Side-chain requirements of an antibody Fv directed at a secondary thiamine-phosphate synthase enzyme

The starting design was an antibody Fv whose heavy chain (HC) and light chain (LC) lay across a loop-rich surface of a secondary thiamine-phosphate synthase enzyme. All structures and effects on binding were computed by a predictive model that assessed the interface, and none was measured.

Target sequence: MHYEFTVSTKSSEELIDITNNVEEVVQKSDTREGVCIVYIPHATAGIILNESADPNIKRDFLSALDRVIPRHAGYLHDRIDNNAHAHIKSAIVGSSVTIPLSDGHLGLGTWQAVMLCEFDGPRSRRRVVIKIIPASA

Starting design: VH: EVQLVESGGGLVQPGGSLRLSCAASGFTVYYKEMSWVRQAPGKGPEWVANIENFSDNTHYVDSVKGRFTISRDNAKNSLYLQMNSLRAEDTAVYYCARIATAKLFFDYWGQGTLVTVSS VL: DIQMTQSPSSLSASVGDRVTVTCRASEFISGVLNWYQQKPGKAPKVLIYAISKLQSGVPSRFSGSGSGTDFTLTISSLQPEDFATYYCQQLSKKSSTFGQGTKLEIK

Here is the predicted structure of the unmutated complex.
Amino acid sequence: MHYEFTVSTKSSEELIDITNNVEEVVQKSDTREGVCIVYIPHATAGIILNESADPNIKRDFLSALDRVIPRHAGYLHDRIDNNAHAHIKSAIVGSSVTIPLSDGHLGLGTWQAVMLCEFDGPRSRRRVVIKIIPASA
Amino acid sequence: EVQLVESGGGLVQPGGSLRLSCAASGFTVYYKEMSWVRQAPGKGPEWVANIENFSDNTHYVDSVKGRFTISRDNAKNSLYLQMNSLRAEDTAVYYCARIATAKLFFDYWGQGTLVTVSS
Amino acid sequence: DIQMTQSPSSLSASVGDRVTVTCRASEFISGVLNWYQQKPGKAPKVLIYAISKLQSGVPSRFSGSGSGTDFTLTISSLQPEDFATYYCQQLSKKSSTFGQGTKLEIK
């Protein structure tokens, strides 16, 4: 089963909690048990499962990535789009997460959220692709 | 539809024991973090204990450590609170409560069961 | 453990009034601060979660704000059904603490 939605991003880099959007898709699918794949079809964005409740986690995540992968550190791709850091961050973070479905809901731990990672914003339309694979009865 | 039904409350003397039960329906209790929350007459709620989802990890408020035990029976889809060495200050309505994953508030509560500890 | 102190402990107001309830934490709160409404004989019901997010089905006259140690619940135009006791809550991985409550009486 295939679903899509879009997310607007407002900053050059930010983490956006999309857990509610994904849960709504799972509800529409009427799937109680199975697998939910959340895929970000963008070379400068990513997806993670982590804590969203503490905004300091989001700040620390972005600042730590920036210390390891600073902007304008002699990257050759900066000659073209001036965003090499975003490509590298996206590749390291990854483009998808796989989440078990339990009782018609995301099988997340209590403190886990699904977060889109923007590394090259702002963007008016970041696509999020969801594939749901029902378990056999 | 999600429902939580507490039972097992009653009158007990100081030093006695009581076991509270919470029957859950509309969801699998193992998949959600569950808590007991109590409310003494005329007072605000006080969180007592939790049991994490997908594990047997538990936490307790200091005033009940060593006396109370939260547990879960997945086959019966039920949550329990074993209360030992009861004190007058344990007198309260006891609620079974479920945490909303990711949002982190108590989204469903039972109607509560009254525990009265007096001599 | 974190102590949550609400003020005022009670207040009376008229229909249509703007009402503000405050909650102060003894330590810095990093994101999980909720507001509940409780009517007599009922369990608490969440209004606001994550400091400022309105739960589904809750009227838009309710709003939450704050940061650090100081948090506020606001009712922009008080209605007769808003007679209740209001509680703030912080929640962490190992514990949770509620405020002592604010009783709101409608004149």

Residues are numbered sequentially along each chain; binder residues carry HC or LC, and all others belong to the target. The HC loops followed the stretch from Ser102 to Thr110, where HC Glu33, HC Asn53 and the backbone of HC Ala102 converged in hydrogen bonds. The adjacent Trp111 lay among HC Leu104, LC Val32, LC Leu91 and LC Lys93, and the LC also reached Glu51 and Asp54 on another loop.

The first mutant, LC L91V, shortened a CDR-L3 leucine that rested against Trp111. It ranked lower than the starting design. No reliable pose was obtained, so its contacts could not be interpreted, although valine may have been too short to meet the indole ring.

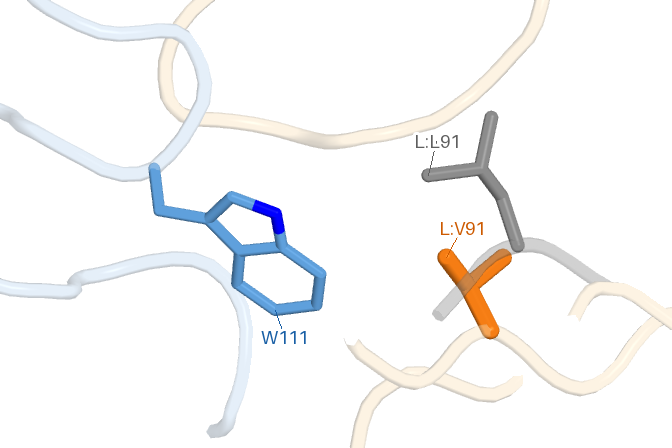
LC L91V beside target Trp111, with the old side chain in gray, the new one in orange and the target in blue. Here and below, any dashes link polar atoms that lie close in one sampled model; the text counts only contacts that most of the models share.

HC T101L + LC G31S replaced a CDR-H3 threonine lying against Leu108 and Thr110 and a CDR-L1 glycine that grazed Ala53 and Pro55. The pair was predicted to be harmful. HC Leu101 retained only Leu108, and LC Ser31 hydrogen-bonded to the Ala53 backbone. The backbone bond between HC Ala102 and Thr110 disappeared, a plausible cost that could not be assigned to either substitution.

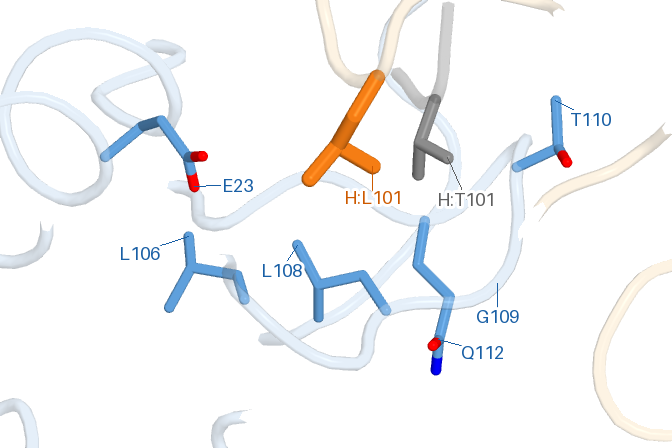
HC T101L with target Glu23, Leu108, Thr110 and Gln112.

In LC K93L, leucine replaced a CDR-L3 lysine that formed a salt bridge with Glu51 and lay along Trp111. This mutant ranked lower. The leucine only brushed Trp111, and the salt bridge was lost, as was the hydrogen bond from HC Asn53 to Thr110. Lysine probably suited the site because its methylene groups could cover the ring while its amine reached the carboxylate.

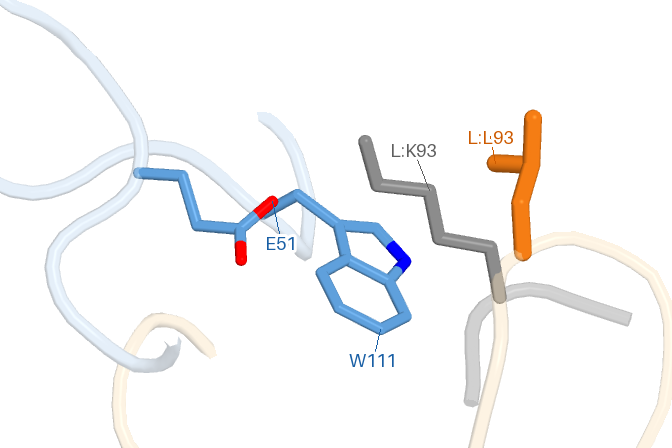
LC K93L with target Glu51 and Trp111.

HC L104Y enlarged a CDR-H3 residue in contact with Thr110 and Trp111. The substitution was predicted to be harmful. Tyrosine kept both partners and added Ala53, so the contacts did not explain the result; its bulk may have been difficult to accommodate.

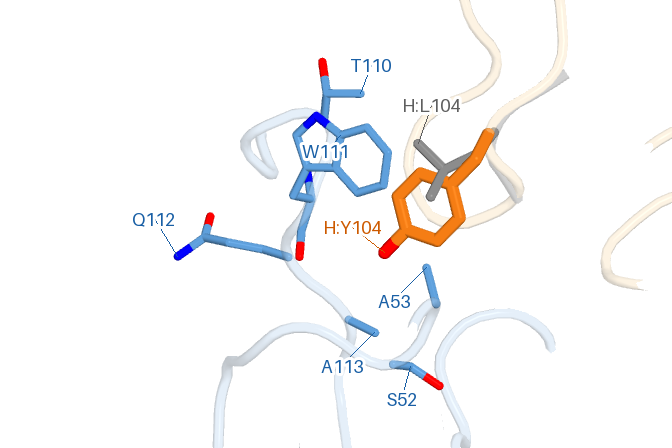
HC L104Y with target Ala53, Thr110 and Trp111.

HC L104P exchanged the same leucine, beside Thr110 and Trp111, for proline. It ranked higher and became the working design. Proline preserved those contacts, HC Ala102 gained Ala113, and LC Ser30 formed a hydrogen bond to Asn56, although HC Asn53 lost its bond to Thr110 and HC Thr101 its packing with Leu108. The compact ring, which restricts backbone rotation, may have held CDR-H3 in a better-fitting shape than leucine or tyrosine allowed.

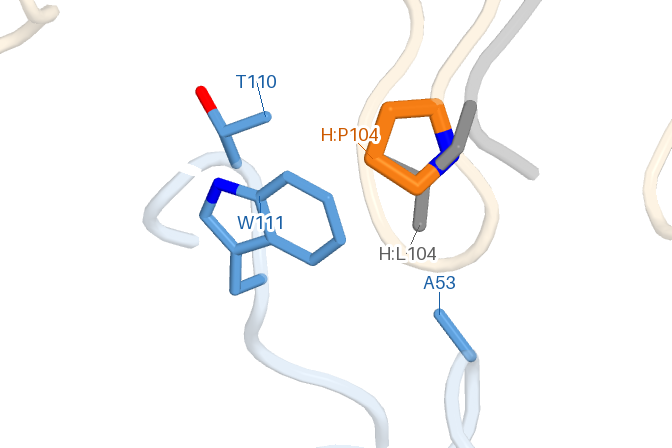
HC L104P with target Ala53, Thr110 and Trp111.

HC F27Y added a hydroxyl to a CDR-H1 phenylalanine that scarcely reached Asp103. The ranking was essentially unchanged, and the substitution was not retained. Tyrosine remained just as peripheral, which probably explained the tolerance, although HC Asn53 recovered its hydrogen bond to Thr110.

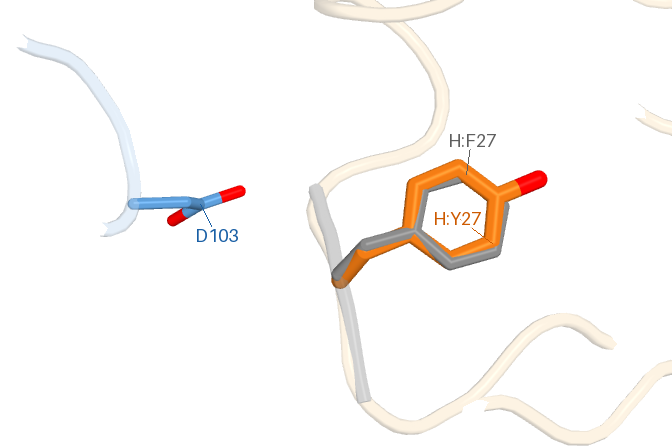
HC F27Y with target Asp103.

HC A102K + LC L91I altered the alanine that touched Ala113 and bonded to the Thr110 backbone, together with the leucine against Trp111. The mutant ranked below the working design. HC Lys102 kept the backbone bond and traded Ala113 for contact with Thr19 and a hydrogen bond to Asn20, while LC Ile91 still met Trp111. Either confining a long, charged side chain or changing the branching beside the indole could have been responsible.

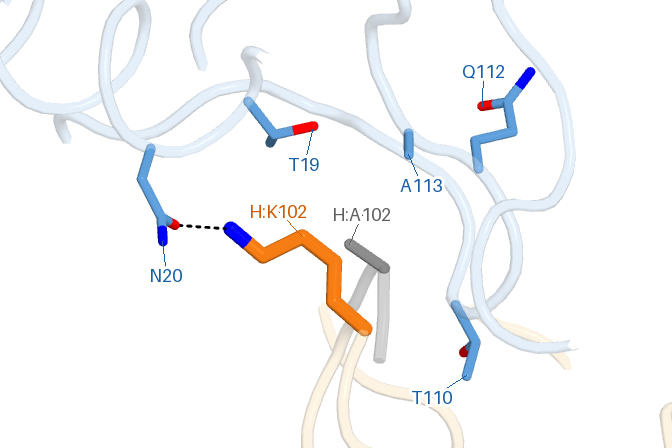
HC A102K with target Thr19, Asn20, Thr110 and Ala113.

LC S92T added a methyl group to a CDR-L3 serine at the fringe of Trp111. Predicted to be harmless but of no benefit, it was not carried forward. Threonine made equally little contact, suggesting that this side chain mattered less than its neighbours on either side.

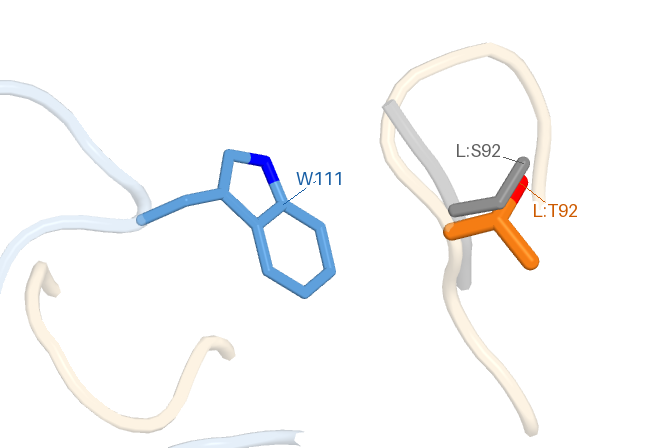
LC S92T with target Trp111.

In CDR-H2, HC F54M replaced a phenylalanine resting on Gly107. The substitution was predicted to be helpful and joined HC L104P in the working design. Methionine reached both Gly107 and Leu108, perhaps because a flexible chain followed the target loop more closely than a rigid ring. CDR-H1 also adjusted: HC Thr28 packed against Asp103 and moved its backbone hydrogen bond from Asp103 to His105, which HC Tyr31 now touched as well.

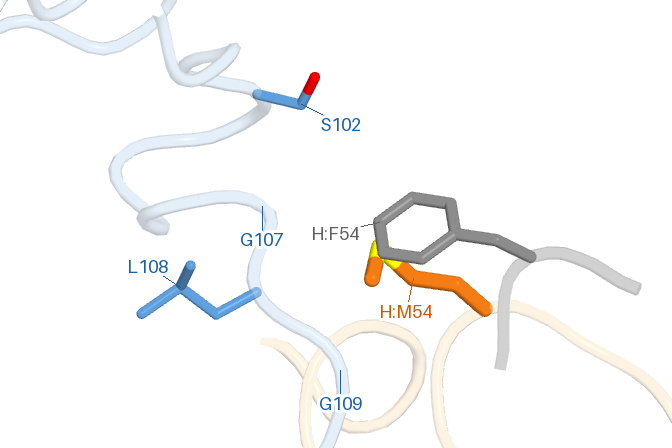
HC F54M with target Ser102, Gly107, Leu108 and Gly109.

HC Y31F removed the hydroxyl from the tyrosine covering Ser102, Asp103 and His105. The mutant ranked level with the working design, which was left as it was. Phenylalanine gave up Asp103 but held Ser102 and His105, implying that the ring supplied most of the useful interaction.

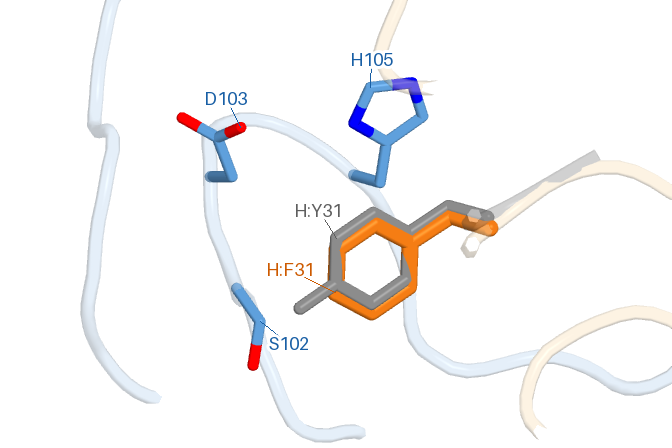
HC Y31F with target Ser102, Asp103 and His105.

HC E33T shortened and neutralised a CDR-H1 glutamate that both packed against Thr110 and hydrogen-bonded to it. This ranked lower. Threonine preserved a hydrogen bond but not the packing, so the reach of glutamate probably mattered. Elsewhere, the salt bridge from HC Lys103 to Asp17 and the bond from LC Ser30 to Asn56 were lost, LC Val32 gained Ala53, and LC Lys53 replaced HC Lys103 as the positive charge near Lys58, suggesting a wider shift in the fit.

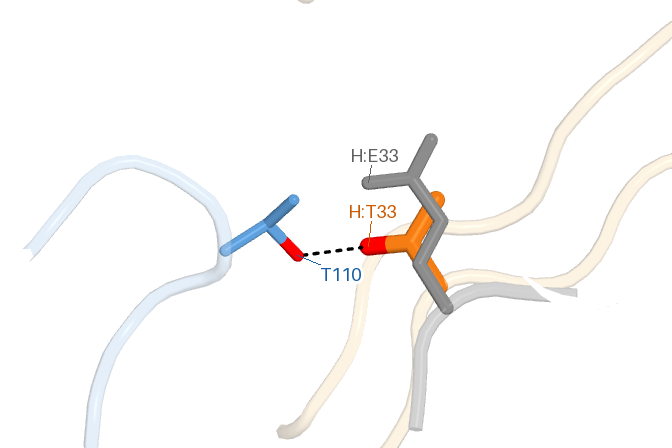
HC E33T with target Thr110.

HC T28R + HC A102P changed the threonine bonded to Asp103 and His105 and the alanine that touched Thr19 and Ala113 while bonding to Thr110. The combination was predicted to be harmful. HC Arg28 engaged only Asp103, and HC Pro102 kept its packing but lost the backbone bond, consistent with proline having no amide hydrogen to donate. Packing was also lost between HC Tyr31 and His105, HC Thr101 and Leu108 (a contact the working design had regained), and HC Lys103 and Asp17. Both substitutions may have contributed.

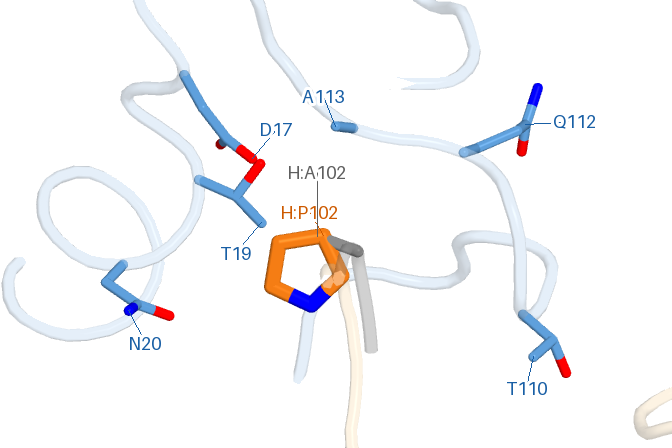
HC A102P with target Asp17, Thr19, Thr110 and Ala113.

Within CDR-H3, HC I99V + HC T101I replaced an isoleucine that skimmed Thr110 and the threonine against Leu108 and Thr110. The mutant ranked higher, and both substitutions entered the working design. HC Val99 remained marginal, and HC Ile101 packed only against Leu108, so the contacts offered no clear explanation. Isoleucine may have presented a more hydrophobic surface while keeping the β-branching that leucine lacks, but neither residue was tested alone at this position.

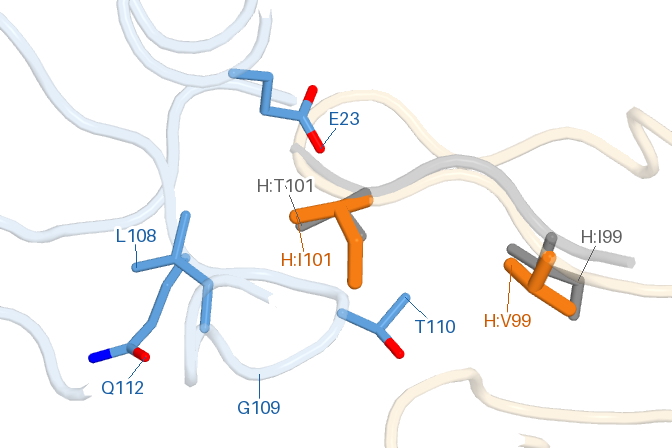
HC I99V + HC T101I with target Glu23, Leu108, Thr110 and Gln112.

HC N53V placed valine where a CDR-H2 asparagine hydrogen-bonded to the Leu108 backbone. A lower ranking followed. Valine made only glancing contact with Leu108 and Thr110, and new packing of HC Tyr31 with Asp103 and HC Ile101 with Thr110 apparently did not compensate. The likely cost was a target backbone group left without its polar partner.

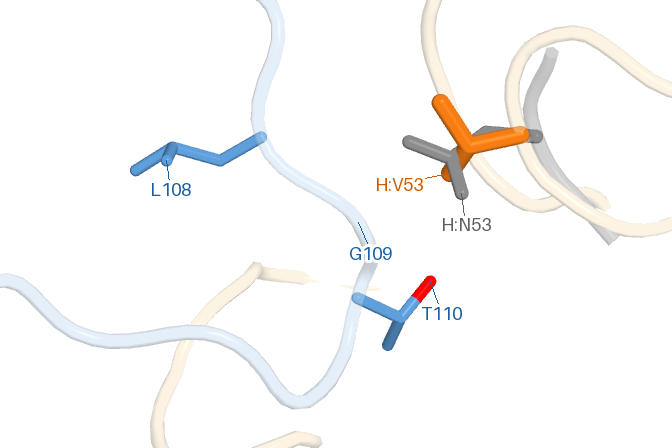
HC N53V with target Leu108, Gly109 and Thr110.

HC Y31F + LC S30A removed hydroxyls from the tyrosine against Ser102 and His105 and the CDR-L1 serine bonded to Asp54 and Asn56. Together they were predicted to be harmless, and the working design stayed unchanged. HC Phe31 kept the ring contacts, whereas LC Ala30 had no persistent partner. The serine's hydrogen bonds may have offered little advantage over bonds to water.

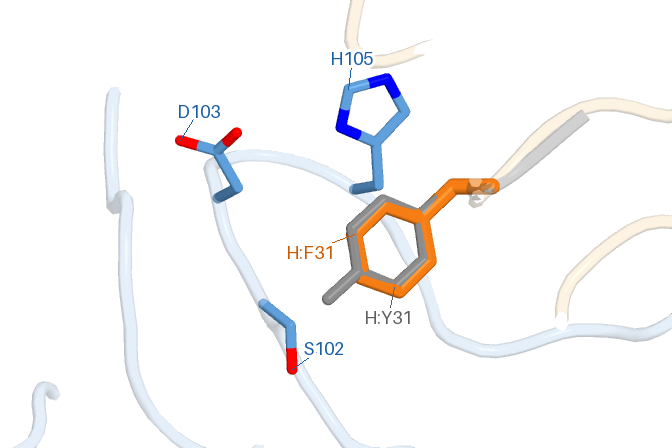
HC Y31F with target Ser102, Asp103 and His105.

HC Y31R + HC K103R replaced that same tyrosine and a CDR-H3 lysine that packed and formed a salt bridge with Asp17 while lying near Lys58. This mutant ranked far lower. HC Arg103 retained the Asp17 interactions without the close approach to Lys58, but HC Arg31 touched only Ser102. HC Thr28 also lost its backbone bond to His105, and HC Met54 left Gly107. The pattern pointed towards loss of the aromatic ring, although the substitutions were not separated.

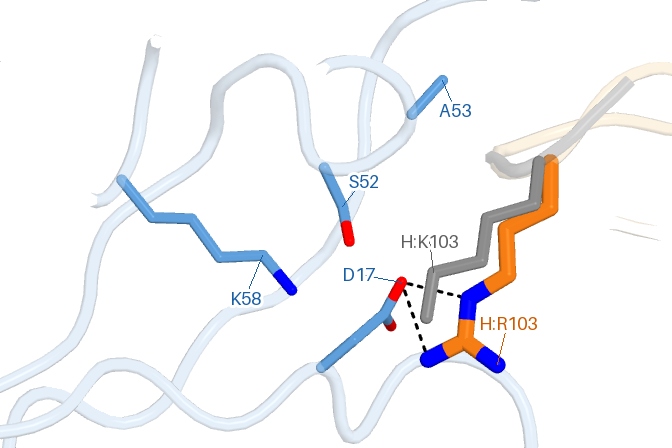
HC K103R with target Asp17, Ser52, Ala53 and Lys58.

HC T28S + HC Y31L reduced the threonine bonded to Asp103 and His105 and the tyrosine lying on Ser102 and His105. The pair was predicted to be strongly harmful. HC Ser28 packed against Asp103 and bonded to it through the backbone, while HC Leu31 met Ser102 and Asp103. Neither engaged His105, again suggesting that the hold of CDR-H1 on this histidine mattered, without showing which substitution released it.

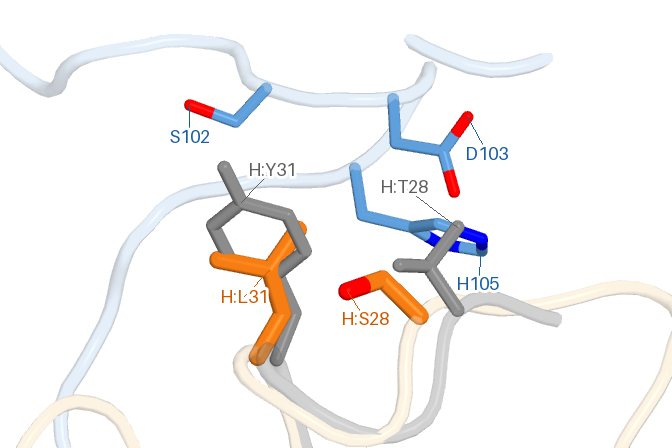
HC T28S + HC Y31L with target Ser102, Asp103 and His105.

The best design overall carried HC F54M + HC I99V + HC T101I + HC L104P, with the LC unchanged. It ranked far higher than the starting design, and its interface was predicted with confidence.

Final design: VH: EVQLVESGGGLVQPGGSLRLSCAASGFTVYYKEMSWVRQAPGKGPEWVANIENMSDNTHYVDSVKGRFTISRDNAKNSLYLQMNSLRAEDTAVYYCARVAIAKPFFDYWGQGTLVTVSS VL: DIQMTQSPSSLSASVGDRVTVTCRASEFISGVLNWYQQKPGKAPKVLIYAISKLQSGVPSRFSGSGSGTDFTLTISSLQPEDFATYYCQQLSKKSSTFGQGTKLEIK

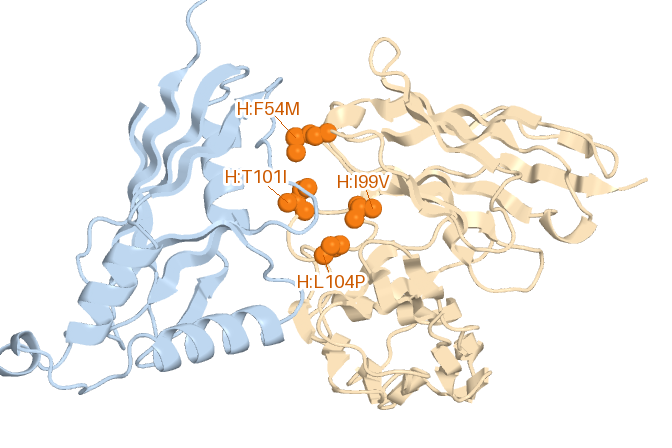
The final complex, with the target in pale blue, the binder in pale orange and the side chains that differ from the start as orange spheres.

Taken together, the predictions favoured a binder fitted closely to the target loop from Gly107 to Trp111. Its nonpolar surface was best served by flexible HC Met54, compact HC Pro104 and, as a pair, HC Val99 and HC Ile101. Its polar groups called for the long carboxylate of HC Glu33, the amide of HC Asn53 and a small residue with a free backbone NH, such as HC Ala102. Around Trp111, the preferred arrangement kept LC Leu91 and LC Lys93, the latter also pairing with Glu51. On the flanks, it kept HC Thr28 and an aromatic residue at HC position 31 against His105, and a positive charge at HC position 103 beside Asp17.

The predictions disfavoured a bulky aromatic at HC position 104, shorter side chains at HC position 33 or LC position 91, and nonpolar replacements for HC Asn53 or LC Lys93. The steepest falls came in double mutants that removed the ring of HC Tyr31. Conservative changes at HC position 27 and LC positions 30 and 92 were tolerated without benefit, and additional contacts alone did not ensure better predicted binding.